Side-chain replacements in a minibinder against a HigA family antidote protein

The target was an addiction module antidote protein of the HigA family from Chloroflexota, and the sequence used may represent one domain of it.

Target sequence: MATEVFESGPVDAPVHPGEILGEELEARGLSPRELALQMGRPARAIVEIVRCRRAISPTTALDLERVLGVPARLWMNLQAFYSLDMARLRRENTA

Starting binder, 87 residues: MSEEEKKYTVESFREDIKEAANGKGPDSKLEELGELLKNVDEDLTKALFEVFKEAFKEAKTQKQIRRLNFALGNFVDLLKEALAANQ

Predicted starting complex, target first:
């Protein structure tokens, strides 16, 4: 059986920030729709983030900070990691 | 021995970080961590960062790494606030 070893080269499966947001919501007992209501945002926007189909924008990160108390910078860091991982994978697949 | 003498410690923090790495998001543990940090000094700071170092060594998946980075960011922000308040 193969040992999973982290090596330089291809990026491991990128982690969309929606995965972490979804876990935070479950821990708090909040649905994406309830979060959207508290943020004053359309439910679809939050649902798409949690389903990993939509990026967290700076405006959304600020709203998450206001409602969840988690600094917007941390949401933006998660987004930046994901975007960078995806860009690296695209470059390796086309080089 | 008094049951009320239990306090939030570095070991409490270690357990919480392990849970965070496994997707058990933070509850209201920030208040307890805040109390621990009221008297933060160099030794405590080192001990708390060693908790993260250990957790990162134990992490096996990218998702655990992202969870740990998220928790570390929260901790660093709280630490900066605590250090500023002690100055």
């Amino acid at each position: 059986m193969a040992t999973e070893v982290f090596e330089s080269g291809p990026v491991d499966a990128p982690v969309h920030p929606g995965e972490i947001l979804g876990e935070e919501l479950e821990a708090r007992g909040l649905s994406p729709r309830e979060l959207a209501l508290q943020m004053g945002r359309p439910a679809r926007a939050i649902v798409e983030i949690v389903r990993c189909r939509r990026a967290i924008s700076p405006t959304t990160a600020l709203d998450l900070e206001r409602v969840l108390g988690v600094p917007a910078r941390l949401w933006m860091n998660l987004q930046a990691f994901y975007s960078l991982d995806m860009a690296r994978l695209r470059r390796e697949n086309t080089a | 021995m008094s049951e009320e003498e239990k306090k939030y410690t570095v070991e409490s923090f270690r357990e919480d970080i392990k849970e965070a790495a496994n997707g058990k998001g933070p509850d209201s543990k920030l208040e307890e961590l805040g109390e621990l940090l009221k008297n933060v000094d160099e030794d405590l700071t080192k001990a708390l960062f060693e908790v993260f170092k250990e957790a990162f060594k134990e992490a096996k998946t990218q998702k655990q790494i992202r969870r740990l980075n998220f928790a570390l960011g929260n901790f660093v922000d709280l630490l900066k606030e605590a250090l500023a308040a002690n100055q």

The target site included a loop stretch (D12, A13, P14, V15), a largely acidic helical stretch (E19, I20, E23, E24, A27, R28), the loop residues V70 and P71, and the helical residues R73, L74, W75, L78, F81 and D85. All structures and binding outcomes here were computed, and none had experimental backing.

The starting binder met this site with helix 4. Binder Q62, K63, R66 and R67 made polar contacts with target acids, F70 lay among hydrophobic side chains, N74 rested on target L74, and D77 paired with target R73. Each variant was built on the current lead, initially the starting binder, and compared with it.

In this binder, D27A greatly boosted predicted binding. Binder D27, in helix 2, had made no stable contact with the target, whereas A27 hydrogen bonded to target E24 through its backbone. Binder R66 also gained packing against target L78. Removing a carboxylate probably relieved repulsion from E24 and let the backbone approach. This variant became the current lead.

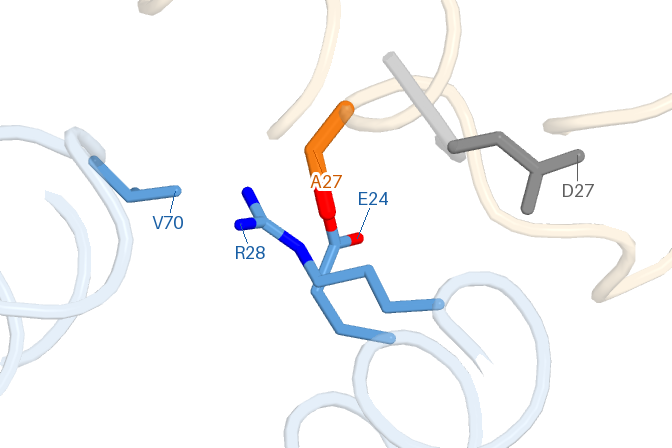
D27A near target E24, R28 and V70, with the old binder laid onto the new pose and, as in all close-ups, the old side chain gray, the new one orange and target residues blue. These views use one predicted model apiece and draw its polar contacts as dashes; the discussion ignores those that don't recur across predictions.

When introduced into the lead, A27D+I65P severely impaired predicted binding. The variant could not be placed on the target with confidence. It restored the acid at position 27 and put proline into helix 4, where binder I65 had no lasting target contact. Proline lacks the amide hydrogen needed for helical hydrogen bonding and may have distorted the main binding helix. Either replacement could have contributed, and neither was kept.

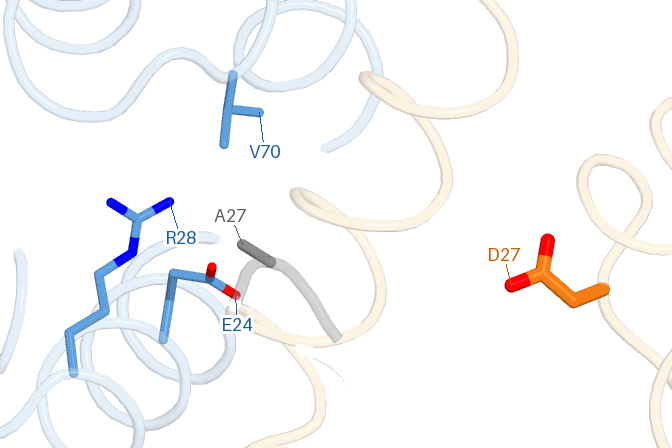
A27D near target E24, R28 and V70, with the variant laid onto the earlier design's pose.

G73A was likely a setback for binding. Binder G73, in helix 4, had only grazed target R73 and L74. A73 packed against L74, and binder S28 gained hydrogen bonds to target E24 and R28, so the contacts did not explain the decline. Possibly even a methyl group disturbed how the helix sat. Glycine stayed.

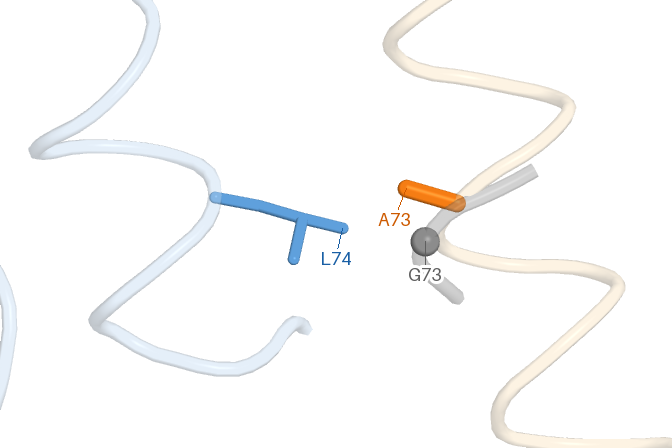
G73A beside target L74.

R67Y was predicted to make a much looser binder than the current lead. Binder R67, in helix 4, had formed a salt bridge with target E23. Y67 packed against I20 and E23 but had no charge to offer. Binder K63 also lost its E23 salt bridge and its packing on E19, and R66 lost touch with L78. Aromatic packing appeared a poor substitute for charge pairing on this acidic patch, and arginine was retained.

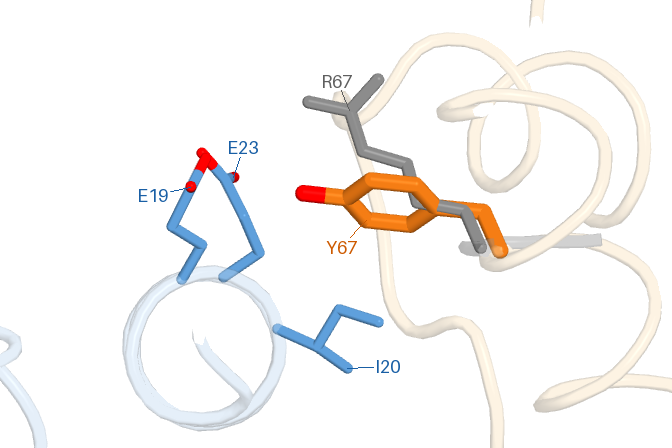
R67Y with target E19, I20 and E23.

With R66K in place, the binder plausibly bound the target worse, according to the prediction. Binder R66, in helix 4, had packed against target V15, L78 and F81 while forming a salt bridge with D85. Lysine preserved the salt bridge and the V15 contact but lost L78 and F81. Charge alone therefore seemed insufficient, perhaps because the longer arginine, with its flat guanidinium group, covered more of the hydrophobic surface. The lead was unchanged.

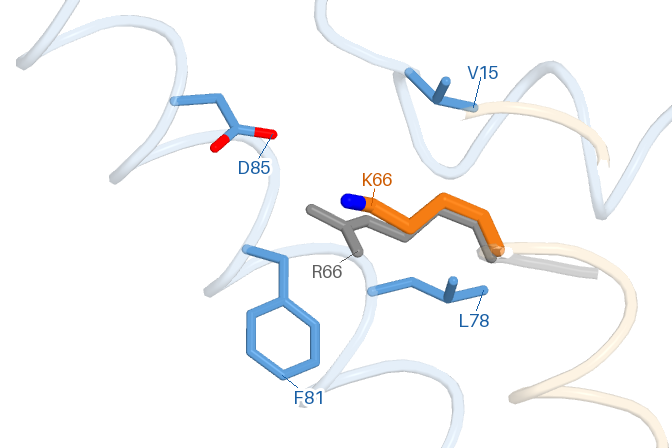
R66K among target V15, L78, F81 and D85.

The computed verdict on T61L was detrimental. Binder T61, in the loop before helix 4, had brushed target D12, while leucine found no consistent partner. Binder L30 gained packing on target G69, but K63 lost its E19 packing and E23 salt bridge. Threonine often caps the start of a helix, so its removal may have shifted the nearby K63. The replacement was dropped.

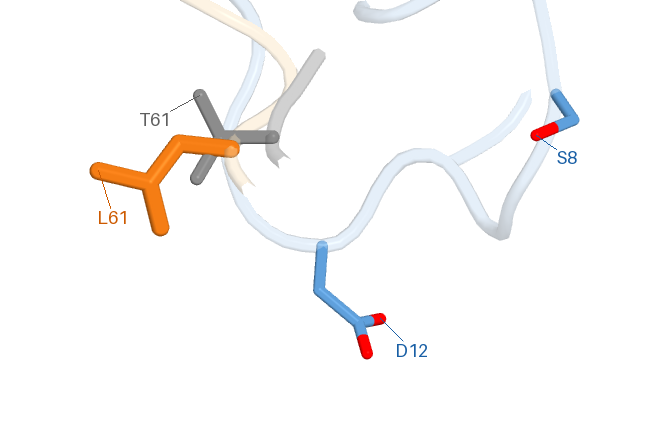
T61L near target S8 and D12.

R66H reduced predicted binding. Histidine kept the packing on target V15 and F81 but gave up both L78 and the D85 salt bridge. Its ring could apparently cover some of the surface, but histidine is shorter than arginine and mostly uncharged at neutral pH. As with lysine, only part of the arginine's role was filled, and R66 remained.

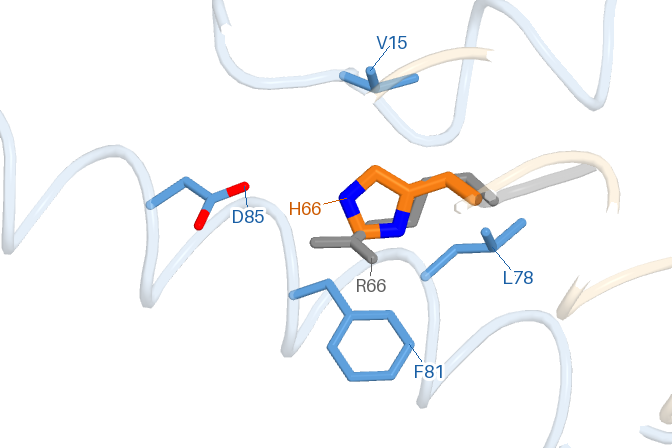
R66H among target V15, L78, F81 and D85.

Introducing F70M impaired modelled binding to the target. Binder F70, in helix 4, had packed against target I20, V70, L74, W75 and L78. Methionine held all of these except I20, which binder K63 now touched. A slender, flexible side chain probably filled this hydrophobic pocket less completely than a rigid ring. Phenylalanine was kept.

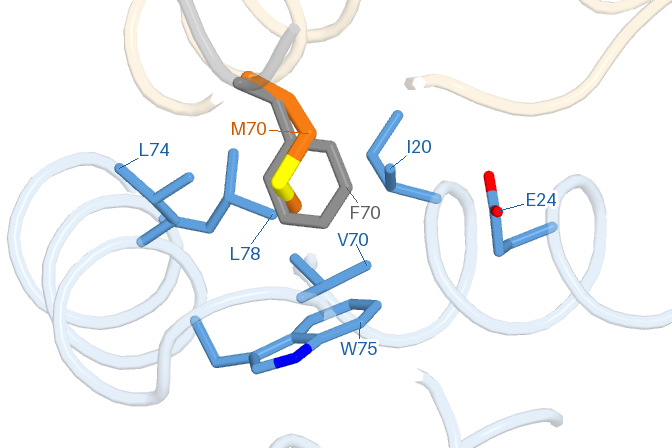
F70M among target I20, E24, V70, L74, W75 and L78.

A27E+Q62R was likely a step backward in binding. Binder E27 lost the backbone hydrogen bond to target E24 and, like the original aspartate, made no stable contact. In helix 4, binder Q62 had packed on target D12 and V15 and hydrogen bonded to D12 through its own backbone. R62 kept that packing, hydrogen bonded to the backbone of D12, and added packing on A13 and D85 plus a D85 salt bridge. The decline fitted the idea that an acid at position 27 was unwelcome, but Q62R was never tried alone, so its effect remained unknown. Neither was carried forward.

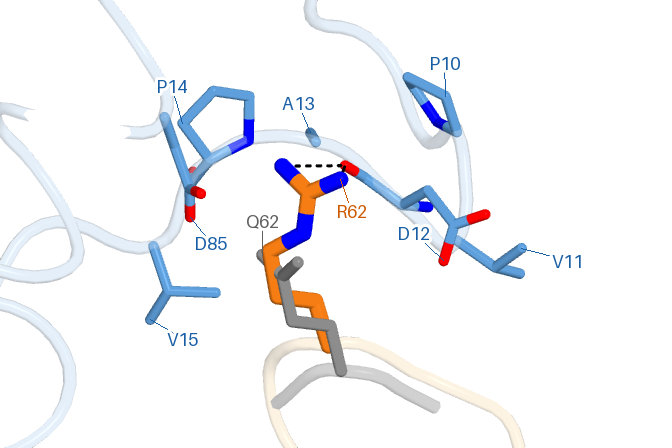
Q62R with target P10, V11, D12, A13, P14, V15 and D85.

R66N was expected to leave the binder far looser than the current lead. Asparagine packed only against target L78, losing V15, F81 and the D85 salt bridge. Short and neutral, it preserved less of the arginine's contacts than lysine or histidine had, and fared worse than either. The series suggested that position 66 needed both positive charge and broad packing, and arginine again stayed.

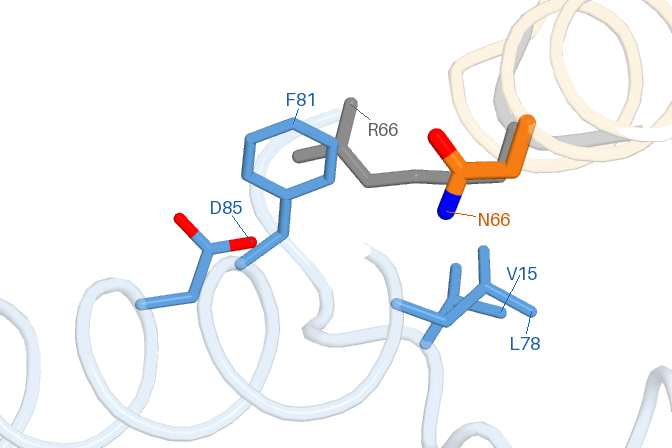
R66N among target V15, L78, F81 and D85.

With G23R+R67M in place, predicted binding was much worse. No reliable arrangement of the complex emerged. Binder G23, in a loop, had lightly touched target E23, the salt-bridge partner of binder R67. Methionine removed that positive charge, as tyrosine had, while arginine in place of glycine may have crowded the interface or strained the loop. The two effects could not be separated, and both replacements were discarded.

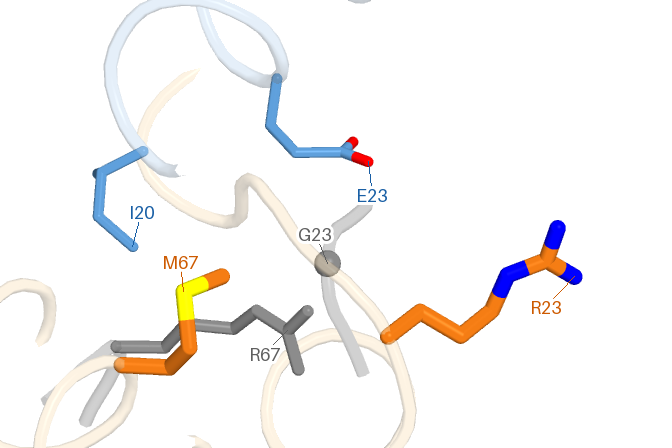
R67M and G23R near target I20 and E23.

F70A was judged strongly detrimental to computed binding. This variant also lacked a dependable pose. Alanine removed the ring that had lain against target I20, V70, L74, W75 and L78, presumably leaving the pocket largely empty. The order of phenylalanine, then methionine, then alanine suggested that filling this pocket anchored the interface. F70 stayed.

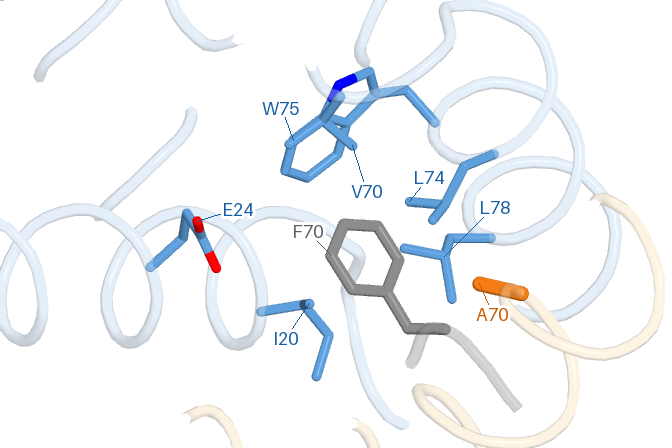
F70A among target I20, E24, V70, L74, W75 and L78.

In this binder, P26I boosted predicted binding. Binder P26, in the loop before helix 2, had made only glancing contact with target E24. I26 formed a backbone hydrogen bond to it, and binder F70 gained packing on E24 as well. Unlike proline, isoleucine has a backbone NH to donate, so the gain may have owed more to the main chain than to the new side chain. This variant became the current lead.

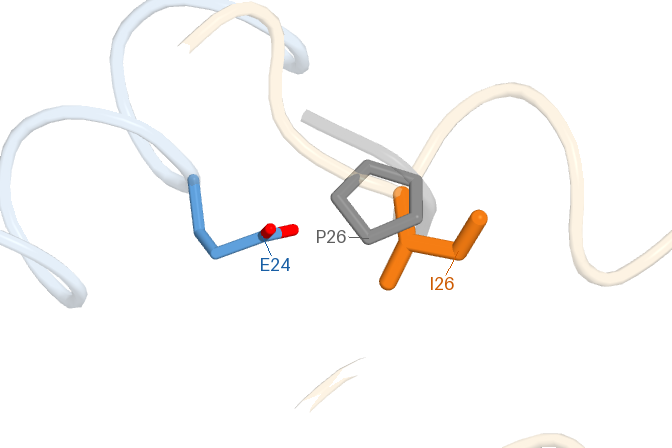
P26I beside target E24.

When introduced into this lead, D77E had essentially no effect on predicted binding. Binder D77, in helix 4, had packed on target P71 and formed a salt bridge with R73. Glutamate kept both and added packing on R73. Either acid seemed able to reach the arginine, and the lead kept D77.

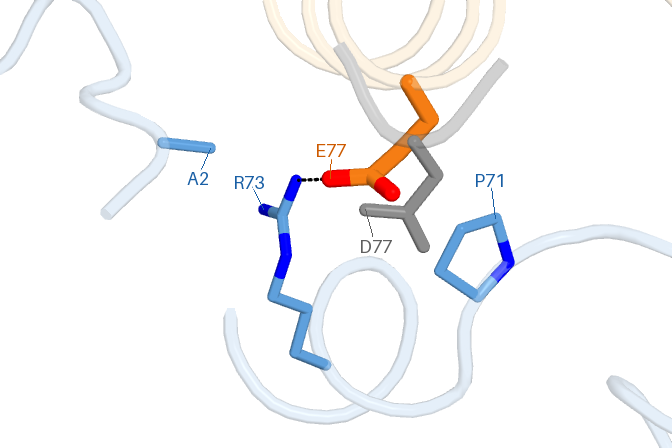
D77E with target A2, P71 and R73.

N69E+D77E was likely an improvement in binding. Binder N69, in helix 4, had no stable target contact, and E69 only skimmed target F81. E77 made the same contacts as in the preceding variant. Binder N74 lost its packing on target L74, and binder K80 came close to the like-charged target R73. Since D77E alone had been neutral, the gain pointed to N69E or to the combination, but the contacts did not account for it. Glutamate favors helices more than asparagine does and might have steadied helix 4. Both replacements entered the current lead.

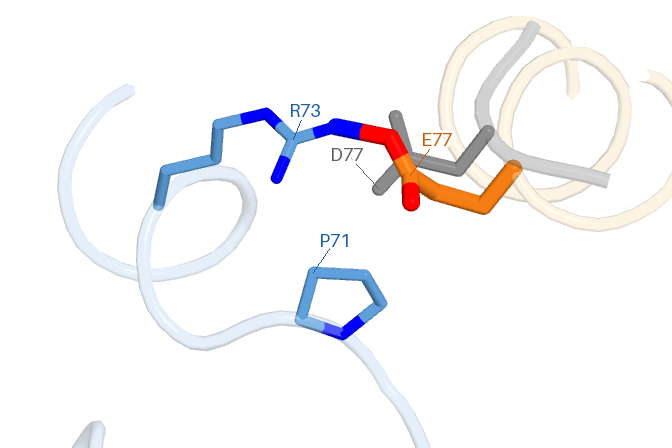
D77E with target P71 and R73.

K7E was predicted to make the binder neither tighter nor looser than the current lead. Binder position 7 lay in a loop and had no sustained target contact with either residue, although binder E77 lost its packing on target R73. The charge reversal was probably too far from the target to matter, and it was not kept.

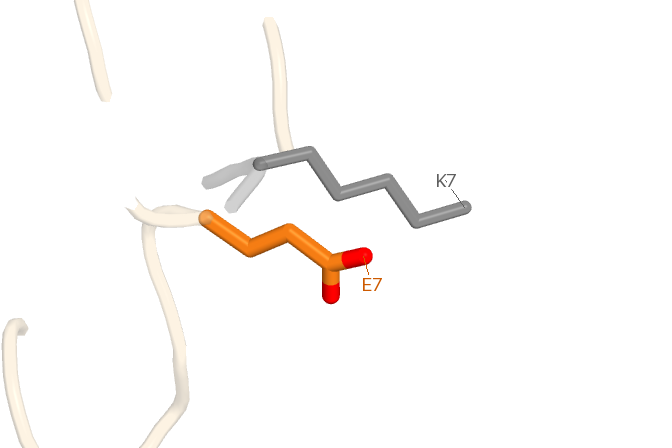
K7E, with no target residue close enough to be drawn.

The best design overall carried P26I+D27A+N69E+D77E. Its predicted binding was far better than that of the starting binder, and its interface was modelled with confidence.

Final binder sequence: MSEEEKKYTVESFREDIKEAANGKGIASKLEELGELLKNVDEDLTKALFEVFKEAFKEAKTQKQIRRLEFALGNFVELLKEALAANQ

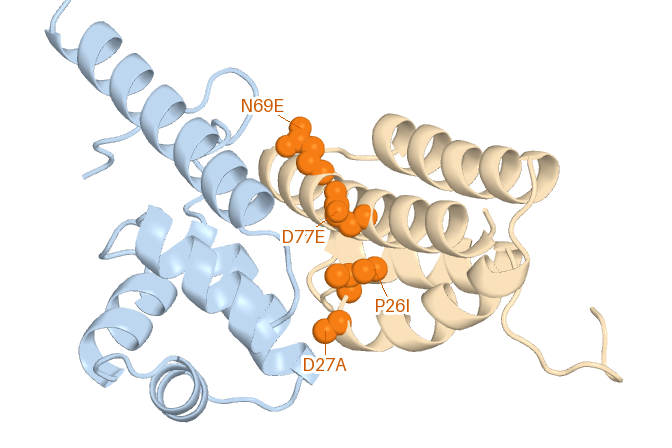
The whole final complex, with the target pale blue, the binder pale orange and the side chains that differ from the start as orange spheres.

The predictions favored a binder with a large hydrophobic anchor surrounded by complementary charges. Phenylalanine at binder position 70 best suited the pocket of target I20, V70, L74, W75 and L78. Arginine at 66 combined packing on V15, L78 and F81 with a salt bridge to D85. Positive side chains at 63 and 67 matched target E19 and E23, and either acid at 77 paired with R73. At binder positions 26 and 27, isoleucine and alanine allowed backbone hydrogen bonds to target E24. Glutamate at 69 was favored alongside E77, for unclear reasons. The predictions argued against an acid at 27, proline at 26, smaller side chains at 66 or 70, and loss of the charge at 67, and they preferred glycine to alanine at 73 and threonine to leucine at 61.